Editing a minibinder against a bacterial antibiotic biosynthesis monooxygenase

The target, an antibiotic biosynthesis monooxygenase from Alphaproteobacteria: MMTTLRLQTSAILLAGSIFNGGGAMAQEGPGQGYARIANGAYSVVAEVRAKPGKEAELRAITLPLIELVRGDPANLVYFLQENRETPGHFIFYEIFANEADFEAHNAMPYVQEWFAKLPDLAEGGVKVMRMQVLAPAGN

The starting design, an 80-residue minibinder: MELEVYVYKLDLKDFEDAEEAIEAVEYLLEEERKKKGEPKKVLRINIVDENGETTIFAWPVDEGSAEKAKKVLKEYLESL

Predicted structure:
């Protein structure tokens, strides 16, 4: 029996300009990362693994995301990381001010296009761990 | 860009078993493929497991995607 219980449907047509009132966050010096990140900020650790033999290709289509994300001030922190011992095993470490900013990032056309390439390149899906930043009081 | 993305959330606790969840995704892919018109469509499925953890899958909505989805989802669900 086909079950549709709890299914949510959204059609997202992405057109329009993103208002940018202040530009991208400036690169901080060593040890200053917490200076711009509030306690409890919405963080994501996302994990993707290449299919055997697709490691270089997955890397090649994923690296361009870094520069595209740098143009979006909602991404407070964005690090693409590859496991030193496992080529093709990537971790995204991301920080946003809130969950809505994370969801807006995931709706961007270039992110959607990246996801659309994964069935041929990735083993499984993208595992998403939702985290909160723990920062000193007063952040 | 003329990419339409349809986002669904599937909470695994709402399904009797893995086969039922897989069939739901296959149904969604086939129903979207039957719909007339352009542009390109992508089905993005956020699967929430019984621990509340999310895994995101995405497939183009075209011939063969339902079969690919079944293979990937079976392997994922067996890993839980």
């Amino acid at each position: 029996m086909m079950t549709t219980l709890r299914l949510q449907t959204s059609a997202i047509l992405l057109a329009g300009s993103i208002f940018n009132g202040g530009g991208a966050m400036a690169q901080e010096g060593p040890g200053q990362g917490y200076a711009r990140i509030a306690n409890g900020a919405y963080s994501v650790v996302a994990e993707v693994r290449a299919k055997p033999g697709k490691e270089a290709e997955l890397r090649a289509i994923t690296l361009p995301l870094i520069e595209l994300v740098r143009g979006d001030p909602a991404n407070l922190v964005y690090f693409l990381q590859e496991n030193r011992e496992t080529p093709g095993h990537f971790i995204f470490y991301e920080i946003f001010a809130n969950e809505a900013d994370f969801e807006a990032h995931n709706a961007m056309p270039y992110v959607q296009e990246w996801f659309a390439k994964l069935p041929d390149l990735a083993e499984g899906g993208v595992k998403v761990m939702r985290m909160q930043v723990l920062a000193p009081a007063g952040n | 860009m003329e990419l339409e993305v349809y986002v669904y959330k599937l909470d695994l606790k709402d399904f009797e078993d893995a086969e039922e969840a897989i069939e739901a995704v296959e149904y969604l892919l086939e129903e979207e493929r039957k719909k007339k018109g352009e542009p390109k469509k992508v089905l993005r499925i956020n699967i929430v497991d019984e621990n509340g953890e999310t895994t995101i899958f995405a497939w183009p909505v075209d011939e063969g995607s339902a079969e690919k989805a079944k293979k990937v989802l079976k392997e994922y669900l067996e890993s839980l």

The site combines a helical stretch of the target, from N106 to D120, with a loop at G124 and G125 and a strand running from V126 to R130. The binder's third strand pairs with that target strand. All structures and binding outcomes here are computer predictions, not measurements.

Edits are always in the binder. Residues numbered above 100 belong to the target, and lower numbers belong to the binder unless marked otherwise. Each variant is compared with the parent sequence, meaning the best design up to that point.

The first variant is P60Y, in the third strand, where proline only grazes A116 and P119. Predicted affinity rises, and this becomes the parent sequence. Tyrosine lies against A116, while L3 picks up P109 and the side chain of N106 now takes a hydrogen bond from R44. Alanine leaves an accessible patch on the target helix, which a flat ring probably covers better than proline can.

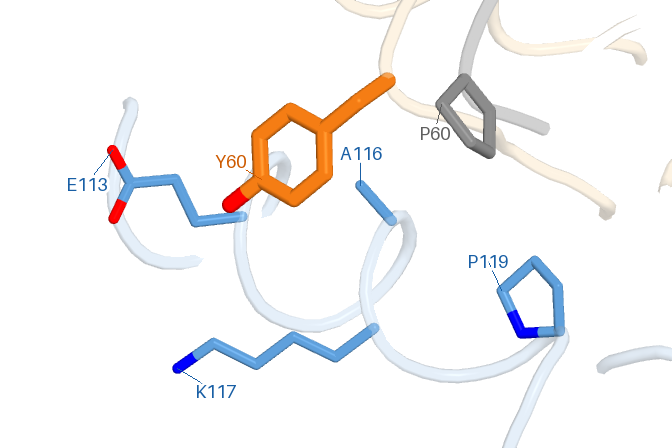
P60Y beside target E113, A116, K117 and P119, with the old side chain gray, the new one orange and target residues blue. Here and below, any dashes link polar atoms that lie close in one sampled model; the discussion ignores those that don't recur across predictions.

Next come V7E and T55I. V7, in the first strand, has a backbone hydrogen bond with target S10, and T55, in the third, rests on G125 and V126. Predicted affinity is essentially unchanged, so neither edit is kept. E7 makes no lasting contact, and I55 touches G125 and K127. Isoleucine is branched like threonine and may simply do a similar job.

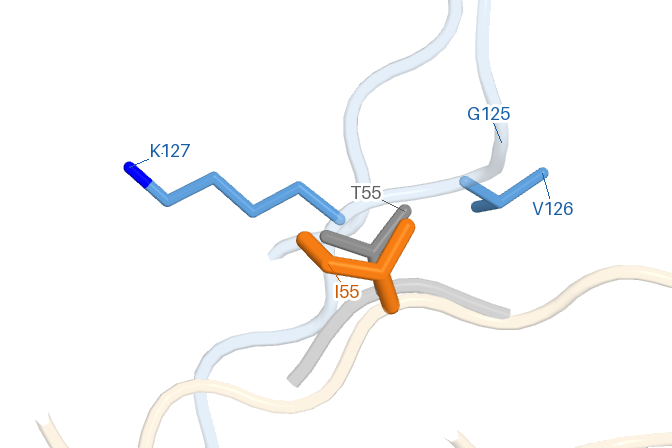
T55I with target G125, V126 and K127.

I56E changes a third-strand residue that touches F115 and V128 and pairs with the backbone of V126. Predicted affinity holds about level, and the parent sequence stays. Glutamate keeps V126 and V128 but exchanges F115 for a salt bridge with R130. R44 also leaves N106 for Q112 and F115. This looks like an even trade of hydrophobic contact for charge pairing.

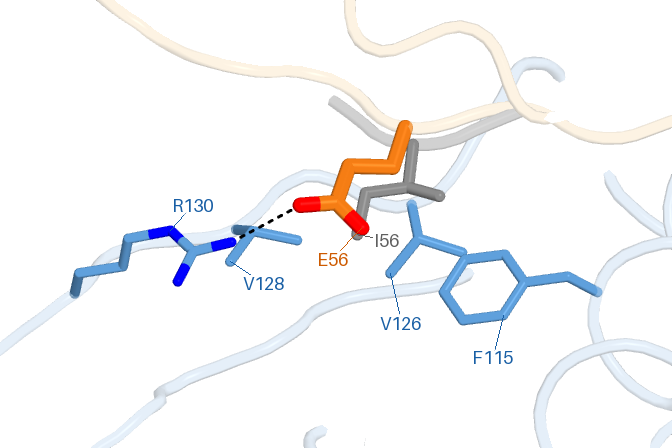
I56E among target F115, V126, V128 and R130.

V7S and Y8L alter neighbors in the first strand, where V7 bonds to the backbone of target S10 and Y8 lies against target L7 and T9. This variant is expected to be a much weaker binder. Neither new residue holds the target, and the binder moves, losing the R44 bond to N106 and the K68 salt bridge to D120. Since V7E also lost the S10 bond without evident cost, that bond alone is an unlikely explanation.

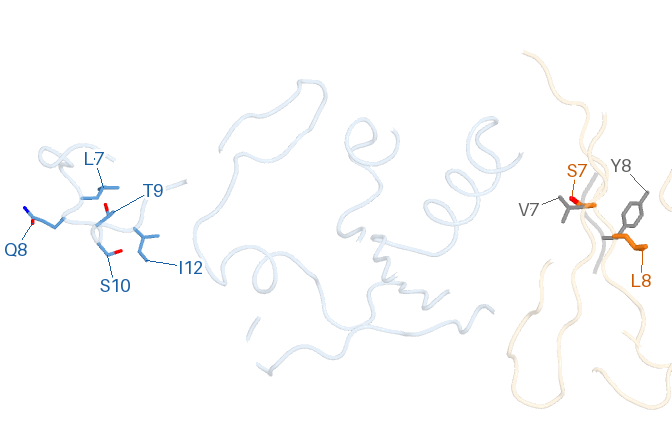
V7S and Y8L near target L7, Q8, T9, S10 and I12.

Y6D is paired with Y60P. The first-strand Y6 touches target A11, and Y60 covers A116. Predicted affinity falls. D6 has no stable partner, P60 just brushes P119, and the repositioned binder loses the contacts of L3 with P109, V42 with A116 and R44 with N106. Undoing P60Y plausibly explains the drop, though Y6D may contribute.

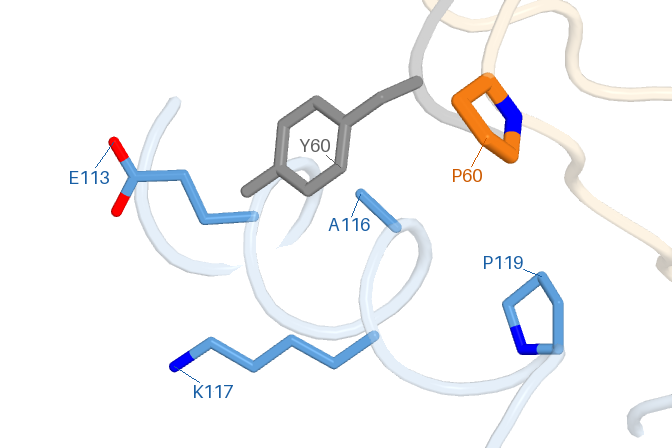
Y60P with target E113, A116, K117 and P119.

V42M and K68R change a second-strand valine resting on A116 and a second-helix lysine salt-bridged to D120. The result is expected to be a weaker binder. Methionine reaches Q112 and F115 as well as A116, but arginine does not keep the salt bridge despite its matching charge. The binder also shifts away from P109 and N106. Either longer side chain could be disturbing the fit.

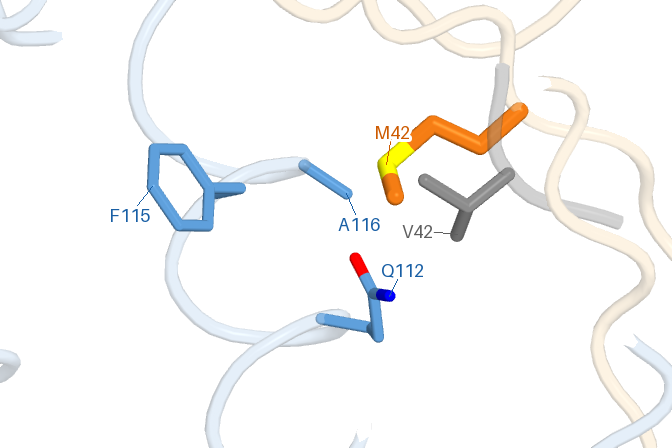
V42M against target Q112, F115 and A116.

In the V5Q and A58Y variant, the outgoing valine touches Q112 and bonds to the backbone of target I12, while the alanine sits on F115. Predicted affinity falls sharply. Q5 only skims A107 and Q112, and Y58 meets Q112, F115 and the backbone of N106. The binder settles differently, bringing its first helix onto the target but losing the L3, V42 and R44 contacts. A tyrosine may be too big for the space facing F115.

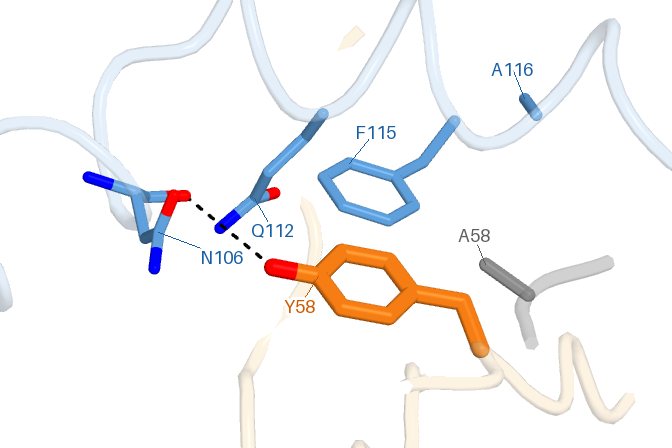
A58Y with target N106, Q112, F115 and A116.

R44H comes together with W59F. In the second strand, R44 hydrogen-bonds to N106, and in the third, W59 lies on P119. This variant is expected to be a stronger binder and becomes the parent sequence. Histidine hydrogen-bonds to Q112 and rests against both Q112 and F115, while phenylalanine keeps P119. The binder's position adjusts, and E75 no longer sits near the like-charged E123. A compact polar ring and less charge repulsion could both help, but the two edits cannot be separated.

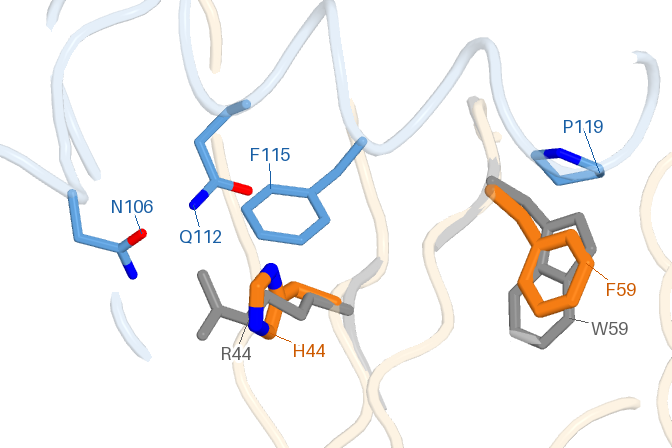
R44H and W59F with target N106, Q112, F115 and P119, the old binder superimposed on the new pose.

T55V and Y60M replace the threonine over G125 and the tyrosine over A116. Predicted affinity drops steeply, and the binder cannot be placed reliably, so there are no new contacts to read. Isoleucine was tolerated at position 55 earlier, which makes loss of the ring at 60 the likelier cause, although that remains an inference.

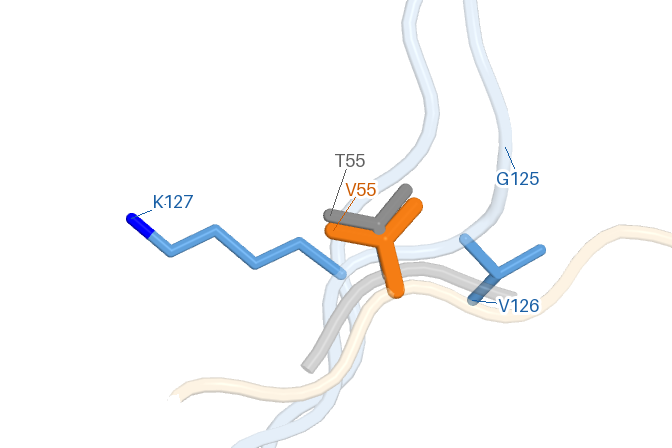
T55V beside target G125, V126 and K127.

E4W is combined with I56E. E4, in the first strand, has no consistent target contact, while I56 touches F115 and V128 and pairs with V126. Predicted affinity rises, and both edits enter the parent sequence. W4 also stays clear of the target, and E56 again keeps V126 and V128 and forms a salt bridge with R130. I56E alone made no real difference earlier, so the gain may come from the changed background, an indirect effect of tryptophan, or both.

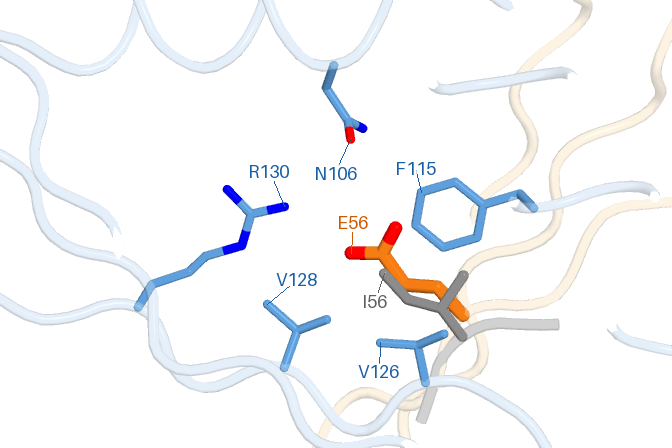
I56E with target N106, F115, V126, V128 and R130.

T54F and A58Y both change the third strand, where T54 pairs with the backbone of V128 and A58 faces F115. The variant is expected to be a far weaker binder, and no dependable arrangement emerges. Two large rings may crowd a strand that has to lie close to the target.

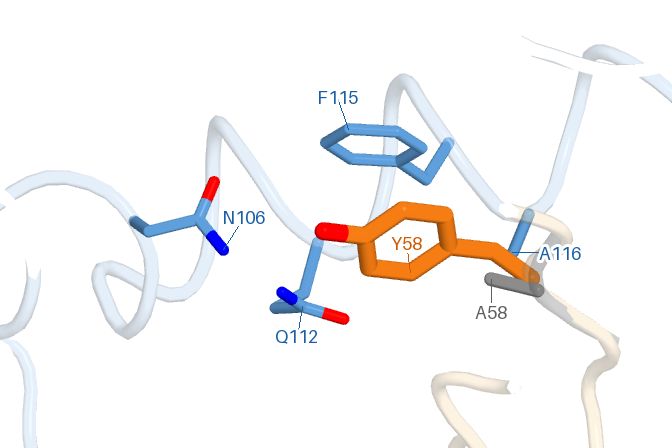
A58Y with target N106, Q112, F115 and A116, the variant superimposed on the earlier design's pose.

L28Y and V42A change a first-helix leucine that does not engage the target and the valine on A116. Predicted affinity falls a long way, with the binder's placement left uncertain. Alanine may be too short to reach A116, or tyrosine may upset the binder's own fold.

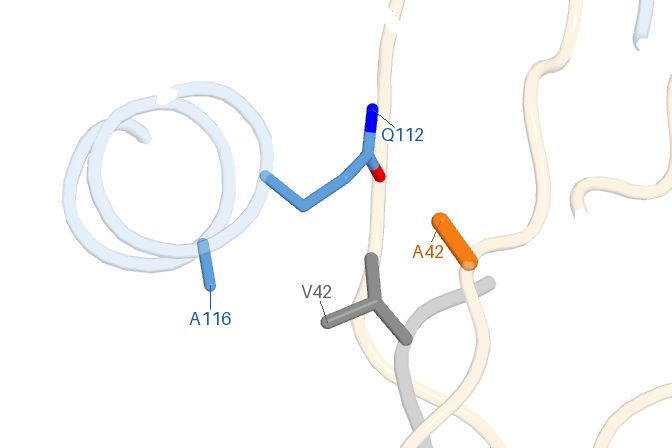
V42A near target Q112 and A116.

Y6N is tried with E56I. Y6 has no regular target contact in this parent sequence, while E56 pairs with V126, touches V128 and bridges to R130. The variant is expected to bind much more weakly. N6 makes no contact either, and isoleucine regains F115 at the price of the salt bridge. Losing R130 may matter more in this background, and asparagine may also support the first strand less well than tyrosine.

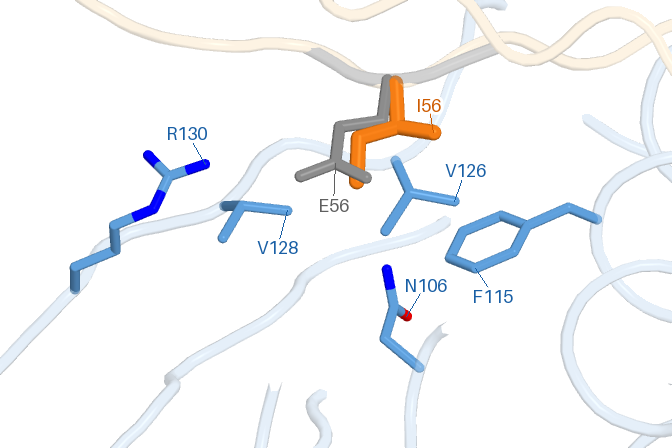
E56I with target N106, F115, V126, V128 and R130.

L3F and E53R replace the leucine on P109 and the glutamate salt-bridged to K127. There is a large fall in predicted affinity. Phenylalanine spreads over P109, Q112 and E113, but R53 finds no partner. Putting a positive charge beside K127 is the obvious suspect, although the bulkier ring could also be a poor fit.

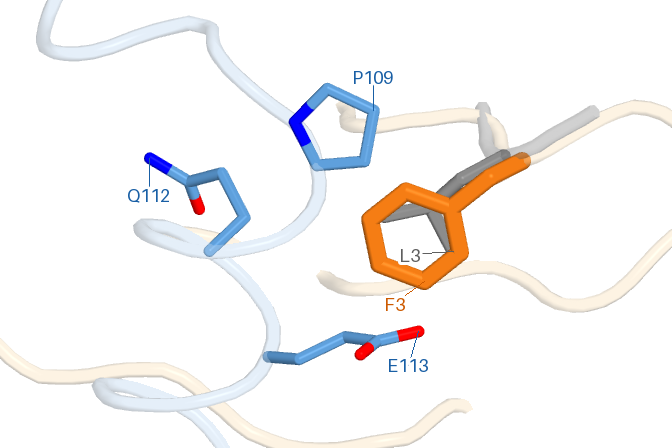
L3F with target P109, Q112 and E113, the old binder superimposed on the new pose.

E2Q and A58M change a loop residue that is off the interface and the alanine facing F115. This one is expected to be a much weaker binder. Q2 remains uninvolved, and methionine touches Q112, F115 and A116. The binder moves, E75 pairs with target K51, and V42 loses A116. As with tyrosine, extra bulk at 58 appears to displace the binder, though each such variant carries a second edit.

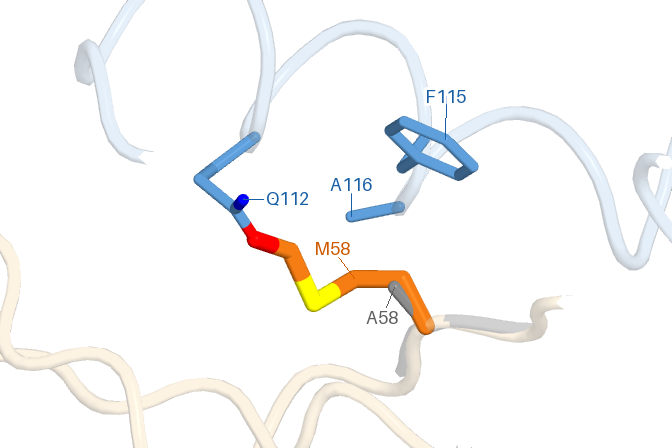
A58M against target Q112, F115 and A116.

V5S and D11I are both in the first strand, where V5 touches Q112 and D11 has no sustained contact. Predicted affinity falls heavily. Neither replacement holds the target, and the binder changes position. Together with V5Q, this hints that position 5 prefers a nonpolar, strand-favoring side chain.

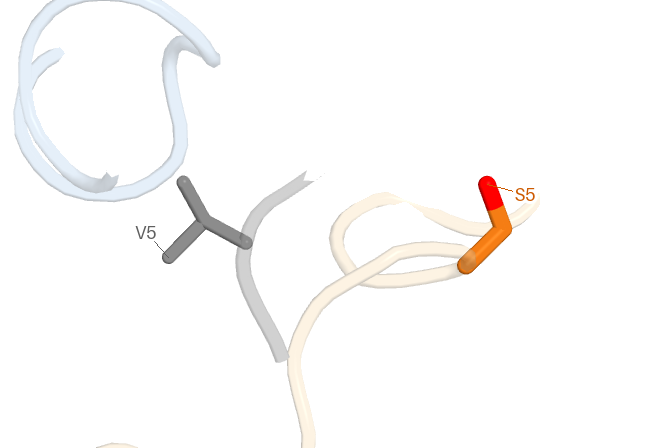
V5S, with the old binder superimposed on the new pose and no target residue near enough to draw.

L28Y is now paired with T54L. L28 is not in regular contact with the target, and T54 bonds to the backbone of V128. The variant is expected to be a far weaker binder. Y28 stays off the target, while leucine keeps the backbone bond and adds contact with V128 and R130. E56 gains F115, but E53 loses its salt bridge to K127. Leucine may disturb this charged edge, or the damage may come from L28Y, which was also in an earlier sharp decline.

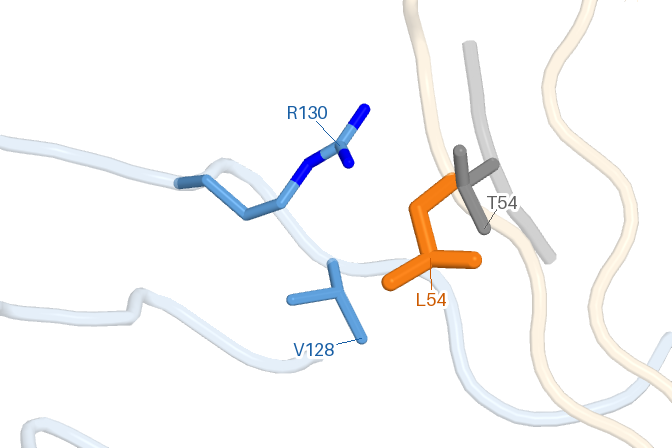
T54L beside target V128 and R130.

E2K accompanies E56I, changing the noncontacting loop glutamate and the glutamate that meets V126, V128 and R130. Predicted affinity falls. K2 makes no lasting contact, and I56 again exchanges the R130 salt bridge for F115. Both variants that restore isoleucine lose ground, which supports glutamate in this background without isolating its effect.

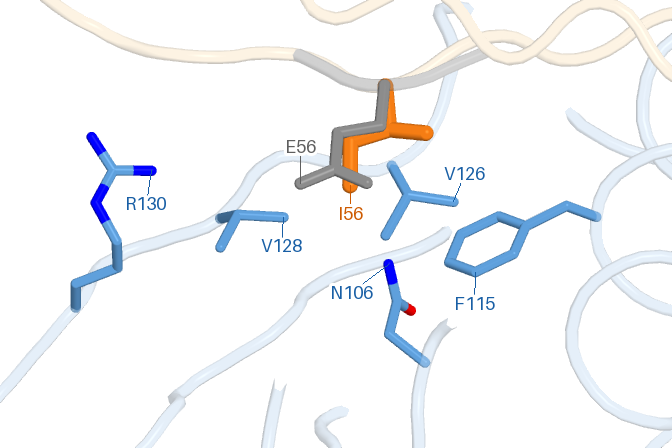
E56I among target N106, F115, V126, V128 and R130.

H44R and F59I replace the histidine on Q112 and F115 and the phenylalanine on P119. This variant is expected to be a much weaker binder. Arginine hydrogen-bonds to Q112 and the backbone of N106 and still touches F115, but isoleucine lets go of P119. The binder shifts, and V42 slides from A116 to Q112. Tryptophan and phenylalanine both held P119, so the missing ring is a plausible cause, with H44R possibly adding to it.

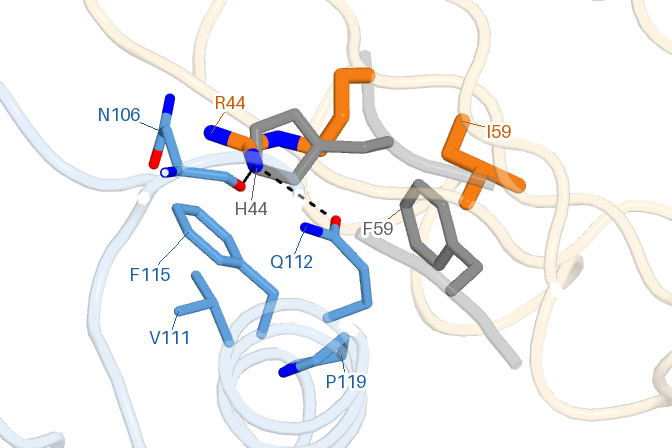
H44R and F59I with target N106, V111, Q112, F115 and P119.

The best design overall carries E4W, R44H, I56E, W59F and P60Y. It is expected to be a far stronger binder than the starting design, and its interface is modelled with confidence.

Its sequence is: MELWVYVYKLDLKDFEDAEEAIEAVEYLLEEERKKKGEPKKVLHINIVDENGETTEFAFYVDEGSAEKAKKVLKEYLESL

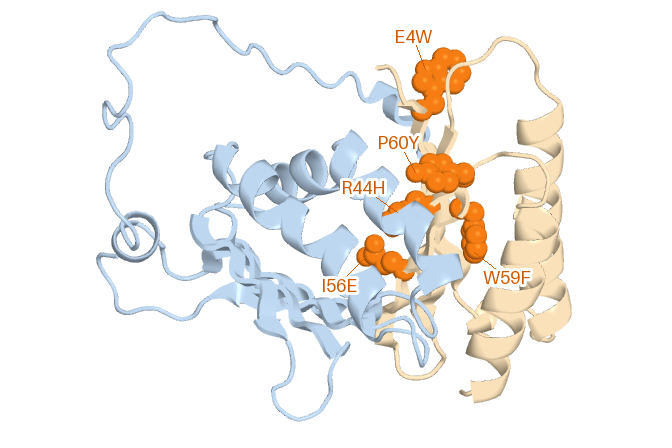
The whole final complex, with the target pale blue, the binder pale orange and side chains that differ from the start as orange spheres.

For this target, the predictions favor a binder strand that pairs with the backbone of V128 and V126 through positions 54 and 56, with T55 and F57 lying over the glycine loop. They favor glutamates at 53 and 56 to meet K127 and R130, and lysine at 68 to meet D120. Along the target helix, they favor aromatic rings at 59 and 60 over P119 and A116, histidine at 44 against Q112 and F115, and alanine at 58. Modest nonpolar side chains complete the surface, with L3 on P109, V5 on Q112, V42 on A116 and V72 on P119.

The predictions argue against bulk at 54 or 58, a positive charge at 53, polar residues at 5, resizing V42, and giving up the rings at 59 and 60. Most of these cautions come from paired edits, so they are tentative for any one position. A larger side chain that touches more of the target often comes with lower predicted affinity here, especially when the binder moves and established contacts are lost.